The starting design was a nanobody of 123 residues, modelled against pyruvate kinase from Clostridium, in a sequence that may represent only one domain of the protein. All structures and binding effects described here were computed, and none was measured.

Target: MNNFTIDRIEGEYAVLETELGDFINIKKDLIDGKFNEGDILVKKGDRFKVDDVLTKNRREYIKNMMKGMWE

Starting nanobody: QLQLVESGGGLVQPGGSLRLSCEASGFVPGNSVNGWYRQAPGKQRELVAFIIGDGDAEYADSVKGRFTISRDNAKNTVYLQMNSLRPEDTAIYYCAKFKIRFGYGIPTPKVYWGKGTPVTVSS

Folding the sequences together gives this model.
């Protein structure tokens, strides 16, 4: 349970969805580097970082599911 | 009450432009997939474009380079800018919002649909 998605940004806080479907708020300054809504964060100690591989894989999963709906 | 309302459709000449809007009410702002579908008479409903969160947009091949999907989070509204319209773009356009949860036990997304806004492209 070390992975989170960025649901939205509210001022100085990022609202994260946990793998259990709960929501938590964290200060944006705890996130290292650039981030966007829908990115997957991995918690490392007290800080968070975007995992590019997990983020890409989730986005591809969503794209494939959406494209399957075309048929 | 969760509601999607499309607007901006109408009658336009070939080569013209329209901007469709999809305003969501009753939804909590946040990560979702937003899409535009269309259905022409006698055809199946087809996905035209979708946007994942704020960033990734995808388009059907038939509209690439002519249509642009965008989102205004402050207004909870999704847009479809349609340029260089052709008679084959004539259809009822529907917006949709997909909630794809990160958590366990959600095998299919919950999809919310608008009522549709008609677009007619004719000379």
């Amino acid at each position: 349970m070390n992975n989170f998605t960025i649901d939205r940004i509210e001022g100085e806080y990022a609202v994260l969805e946990t793998e259990l479907g709960d929501f938590i708020n964290i200060k944006k300054d705890l996130i290292d580097g650039k981030f966007n809504e829908g990115d997957i964060l991995v918690k490392k100690g007290d800080r968070f970082k975007v995992d590019d591989v997990l983020t890409k894989n989730r986005r591809e999963y969503i794209k494939n599911m959406m494209k399957g709906m075309w048929e | 009450q969760l509601q999607l309302v499309e607007s901006g459709g109408g009658l336009v000449q070939p080569g013209g432009s329209l901007r469709l809007s999809c305003e969501a009410s009753g939804f909590v702002p946040g990560n979702s997939v937003n899409g535009w579908y269309r259905q022409a008479p006698g055809k199946q409903r087809e996905l035209v474009a979708f946007i994942i969160g704020d960033g990734d947009a995808e388009y059907a091949d038939s509209v690439k380079g002519r249509f642009t999907i965008s989102r205004d989070n402050a207004k909870n509204t999704v847009y479809l800018q349609m340029n260089s319209l052709r008679p084959e773009d004539t259809a009822i356009y529907y917006c949709a919002k997909f909630k794809i949860r990160f958590g366990y036990g959600i095998p299919t997304p919950k999809v919310y649909w608008g009522k549709g806004t008609p677009v007619t492209v004719s000379s």

Residues are numbered sequentially along each chain, without an antibody numbering scheme. The nanobody lay across two surfaces. On the target's helical face, I62, M65, M66 and M69 met nonpolar side chains from all three CDR loops and the framework, while target R59 and K63 paired with acids in CDR2. On the strands and adjoining loops, R101 and F102 of CDR3 gathered around target E17, and CDR1 reached target D7. Each step made one change to the parent, the best design up to that point.

The first step, F50M in CDR2, was predicted to be tolerated. Methionine rested against target K63 and M66 as phenylalanine had, suggesting that a flexible nonpolar chain could stand in for the ring. With no clear gain, the starting design remained the parent.

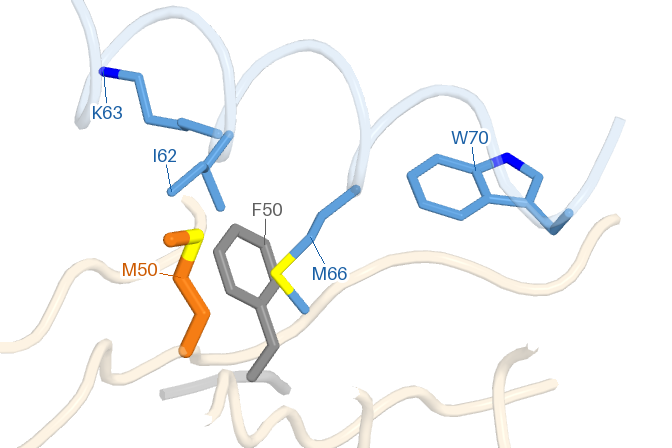
F50M near target I62, K63, M66 and W70, with the old side chain in gray, the new one in orange and target residues in blue. Dashes in these pictures mark polar contacts in a single prediction; the description keeps to bonds found in a majority of the models.

With P109W in CDR3, the nanobody was predicted to bind better. Proline had touched only target M65, whereas tryptophan reached both M65 and M66, and its broad ring plausibly suited these pliable, nonpolar side chains. Elsewhere, binder D54 no longer sat near the like charge of target E37, although binder I100 lost a hydrogen bond to target R58. The change was carried forward.

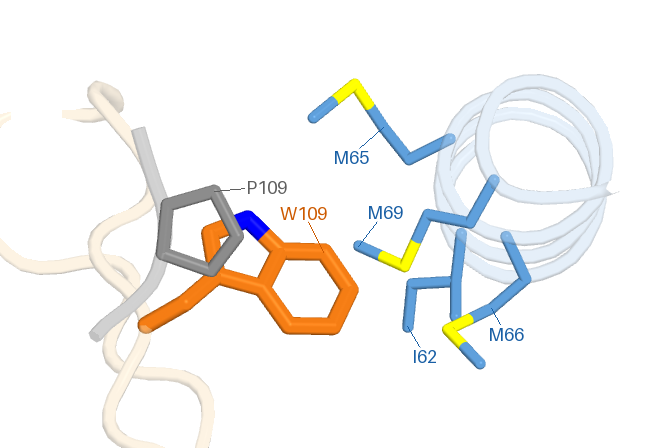
P109W beside target I62, M65, M66 and M69.

G103S, also in CDR3, made little difference to predicted binding and was not kept. Glycine had made a backbone hydrogen bond to target E17, and serine bonded instead to the backbone of target L20. The exchange appeared to be an even one.

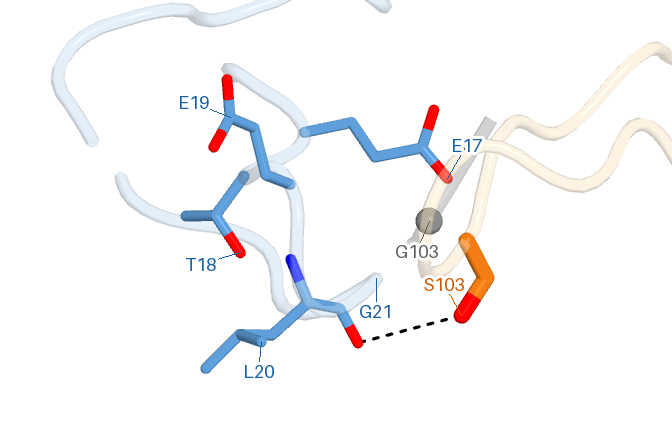
G103S with the target segment from E17 to G21.

In CDR1, N31D was predicted to be damaging. Asparagine had lain against target D7, joined to it backbone to backbone, and had made another backbone hydrogen bond with target E37. Aspartate merely grazed E37. A negative charge was probably unwelcome near these two acids, and the parent was retained.

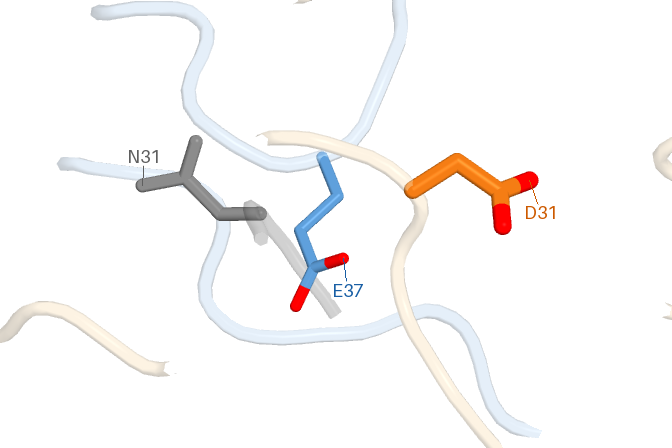
N31D near target E37, with the old binder laid onto the new pose.

The CDR3 change F98M was predicted to be neutral. Phenylalanine had spanned target M66 and M69, while methionine held only M66. A new salt bridge between binder D54 and target R59 may have offset the loss. The parent kept its phenylalanine.

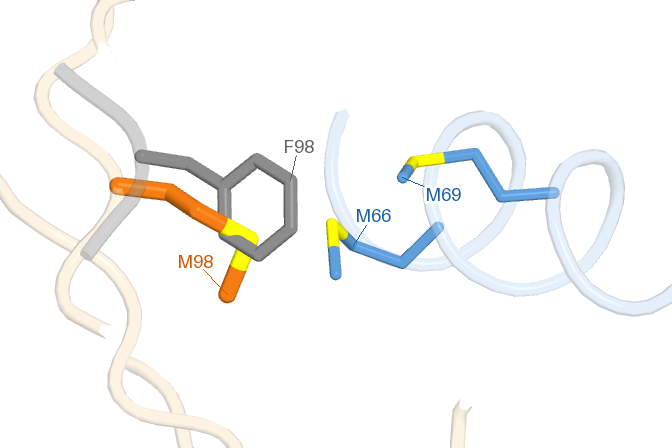
F98M beside target M66 and M69.

Y59A in CDR2 left predicted binding about the same. Neither tyrosine nor alanine did more than brush target W70, so the large ring seemed to contribute little to the interface. The change was set aside.

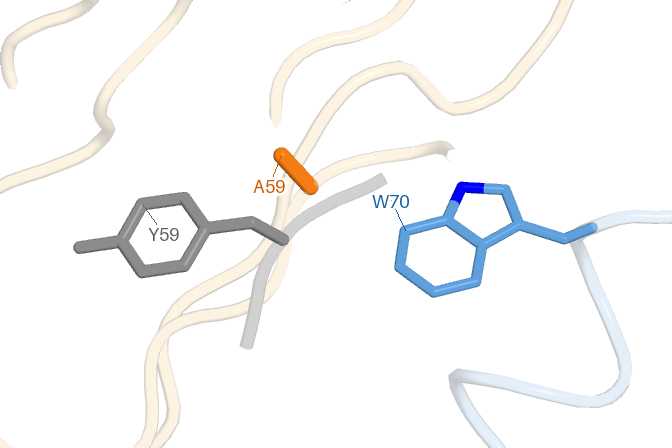
Y59A near target W70.

The variant carrying W109K in CDR3 was predicted to bind worse. Tryptophan had covered target M65 and M66, but lysine found no lasting partner. The pose shifted, bringing framework Y37 and R45 against the target and breaking the salt bridge from binder D56 to target K63. A charged group was presumably a poor match for the methionine surface, and tryptophan stayed.

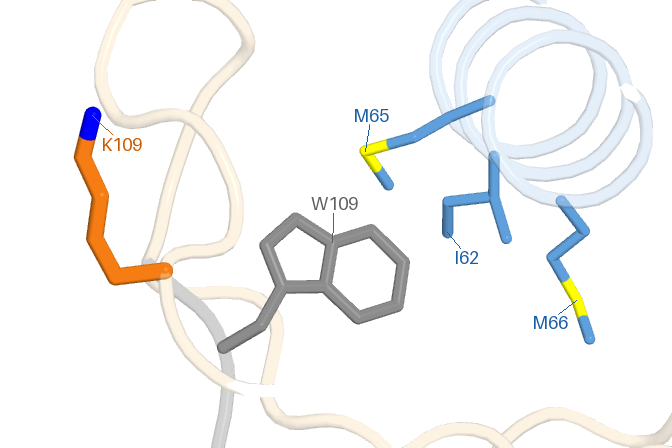
W109K with target I62, M65 and M66.

N31V in CDR1 was predicted to be advantageous. Valine gave up the asparagine's contacts with target D7 and E37 and settled against target G38, where the absence of a side chain may have left room for a compact nonpolar group. The rest of the loop also engaged: binder G30 took up a backbone hydrogen bond to target D7, and binder F27 and P29 met target R8 and F23, respectively. The benefit may therefore have come partly from how the whole loop sat. This variant became the parent.

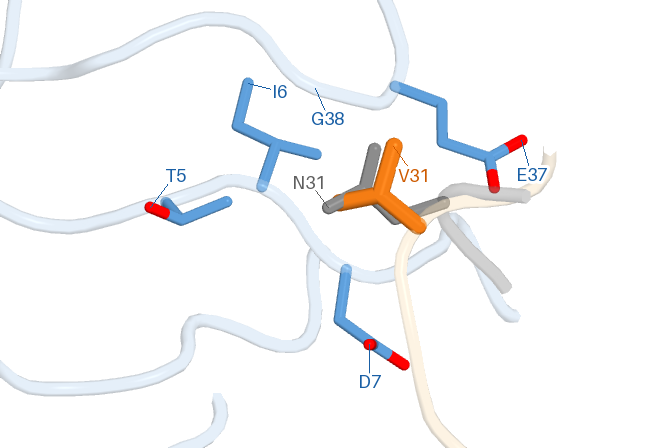
N31V among target T5, I6, D7, E37 and G38.

Further along CDR1, V33L was predicted to be tolerated. The longer leucine added target I62 to the contact valine had made with M66. However, binder I100 lost touch with target M65, and binder F102 lost its backbone hydrogen bond to target E17. Gains and losses apparently cancelled, and valine was retained.

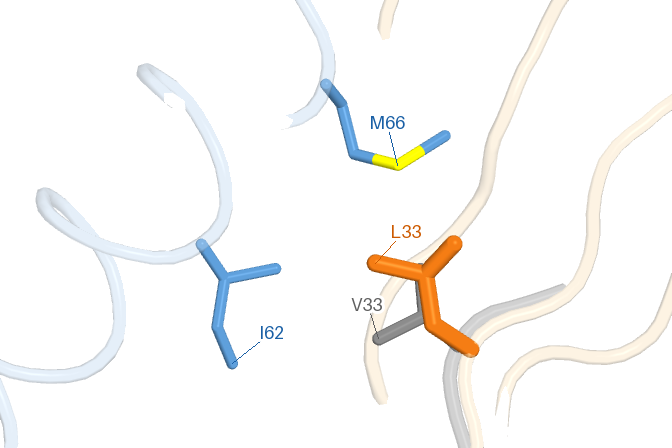
V33L beside target I62 and M66.

Reversing a charge in CDR3 with R101E was predicted to be damaging. Arginine had formed a salt bridge with target E17, leaned on target F23 and donated a hydrogen bond to the backbone of target G21. Glutamate preserved none of this and placed its negative charge near E17, probably turning attraction into repulsion. The parent was unchanged.

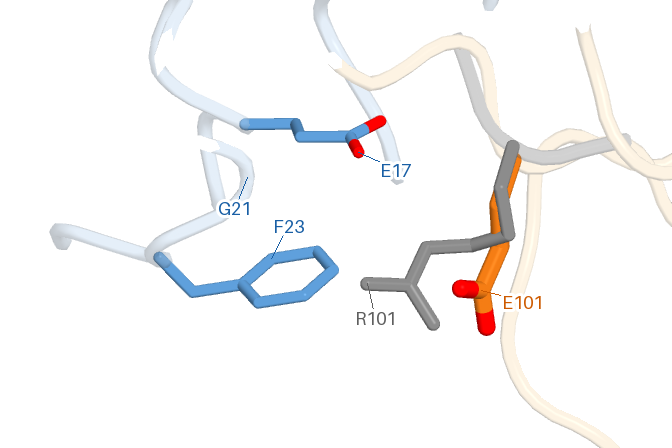
R101E with target E17, G21 and F23.

W109A in CDR3 had no clear effect on predicted binding and was not adopted. In this parent, tryptophan lay against target M65 and M69, whereas alanine scarcely reached M65. The contacts did not explain why so much side chain could be spared, but the result suggested that bulk was not essential here.

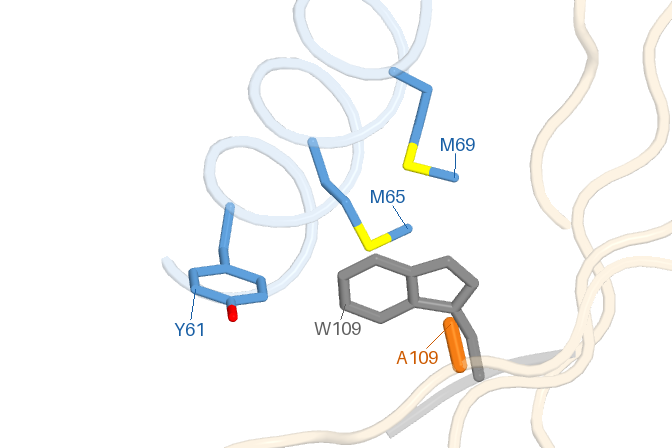
W109A near target Y61, M65 and M69.

The prediction for F27E in CDR1 was about level with that for the parent. Phenylalanine had rested on target R8, and glutamate made no persistent contact despite carrying the complementary charge. This contact thus appeared dispensable, though phenylalanine remained in place.

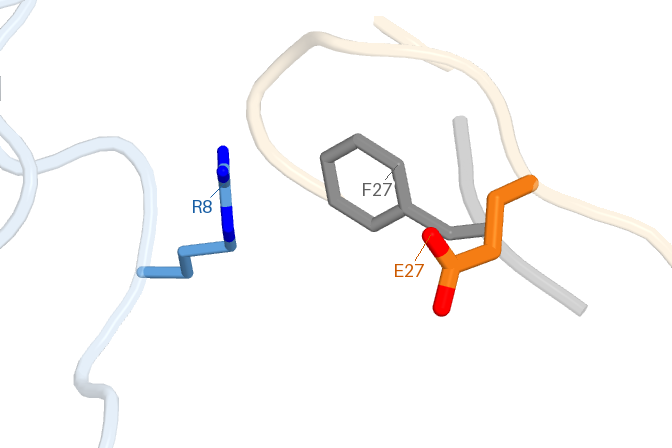
F27E near target R8.

With F102I in CDR3, the nanobody was predicted to bind far worse. Phenylalanine had fitted against target R58 and I62 while making a backbone hydrogen bond to target E17, thereby linking the helical face to the strand. Isoleucine kept only the R58 contact. Since both residues are hydrophobic, the reach and flat shape of the ring were the likely difference. The change was rejected.

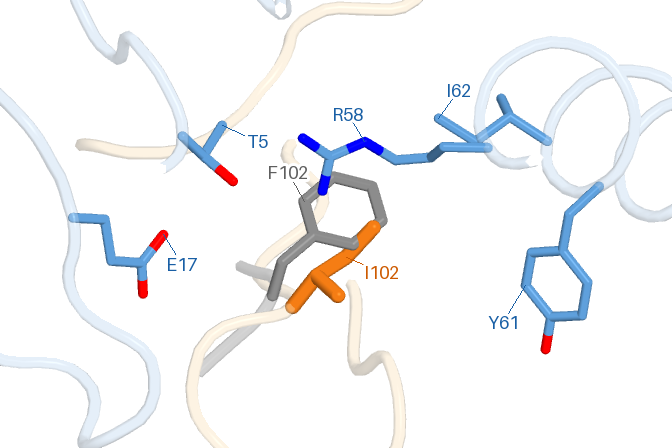
F102I among target T5, E17, R58, Y61 and I62.

W109Q in CDR3 was predicted to be damaging and was not kept. Glutamine still touched target M65 but lost M69, and the nanobody shifted, separating binder D56 from its salt-bridge partners, target R59 and K63. Alanine had been tolerated here, while lysine and glutamine both disturbed the pose, so polarity seemed a better explanation than reduced size.

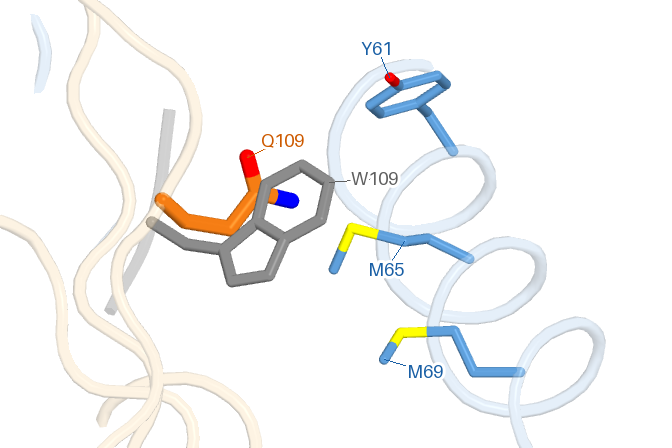
W109Q beside target Y61, M65 and M69.

In CDR2, I52L gave a design predicted to bind better. Leucine preserved the isoleucine's contacts with target I62 and K63 and extended them to R59. Target Y61 also gained a contact with binder F102 and a hydrogen bond with binder W109, although the salt bridges from binder D56 to target R59 and from binder R71 to target E37 were lost. As the two side chains are isomers, moving the branch point probably improved the fit against the helix. The change was carried forward.

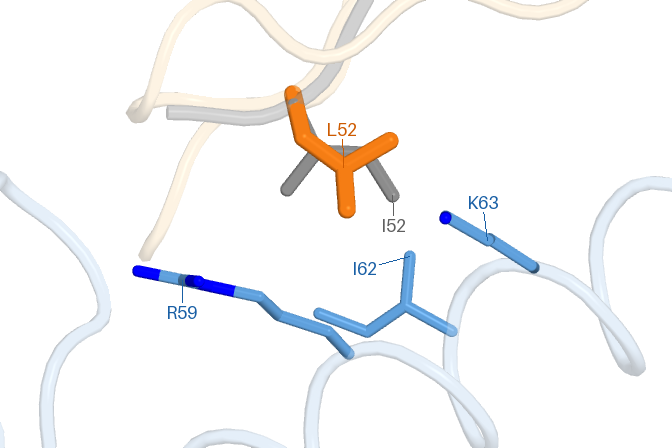
I52L with target R59, I62 and K63.

D54N in CDR2 was predicted to be tolerated, without improving on the parent. Asparagine stayed against target N36 and R59 but could not reproduce the aspartate's salt bridge to R59. That ion pair apparently added little, as often happens where water competes for the charges.

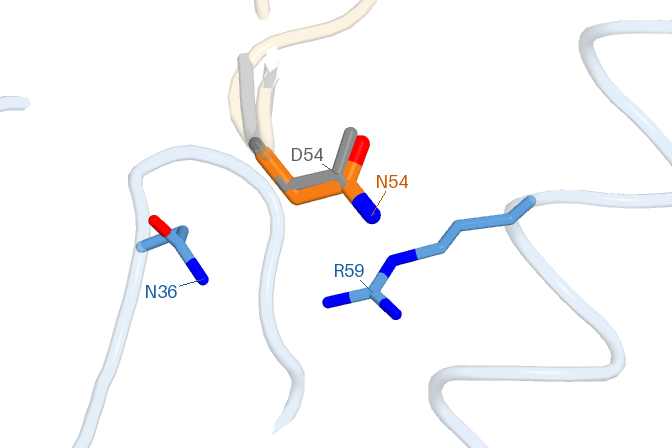
D54N beside target N36 and R59.

The best design of the series combined P109W, N31V and I52L. It was predicted to bind far better than the starting nanobody, and its interface was modelled with confidence.

Final nanobody: QLQLVESGGGLVQPGGSLRLSCEASGFVPGVSVNGWYRQAPGKQRELVAFILGDGDAEYADSVKGRFTISRDNAKNTVYLQMNSLRPEDTAIYYCAKFKIRFGYGIPTWKVYWGKGTPVTVSS

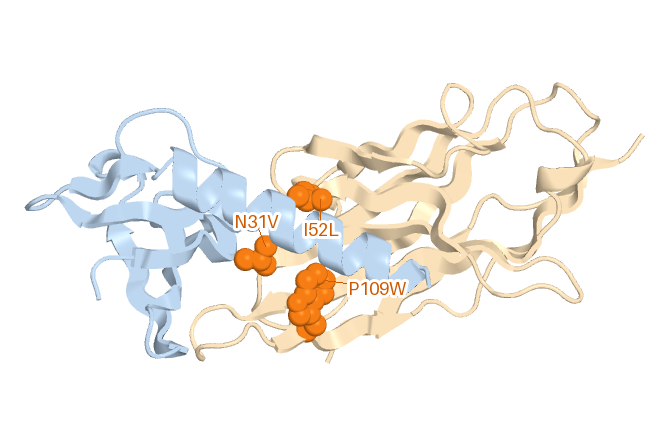
The whole final complex, with the target in pale blue, the binder in pale orange and the side chains that differ from the start as orange spheres.

Taken together, the predictions favored a binder that covered the target's helical face with nonpolar side chains while holding the strand at target E17. Two CDR3 positions stood out. Binder position 102 called for phenylalanine, whose ring met target R58, Y61 and I62, and position 101 for arginine, which complemented target E17. Leucine was preferred to isoleucine at binder position 52, and valine to asparagine or aspartate at position 31, next to target G38. At binder position 109, tryptophan covered the target's methionines and improved on proline, although alanine did about as well as tryptophan in the one parent where it was tried.

Binder positions 27, 33, 50, 54, 59, 98 and 103 each accepted the single alternative tested, without a clear gain. The predictions argued against acids at binder positions 31 and 101, where the target was itself acidic, against lysine or glutamine at position 109, and most strongly against trading the aromatic ring at position 102 for a shorter, branched side chain.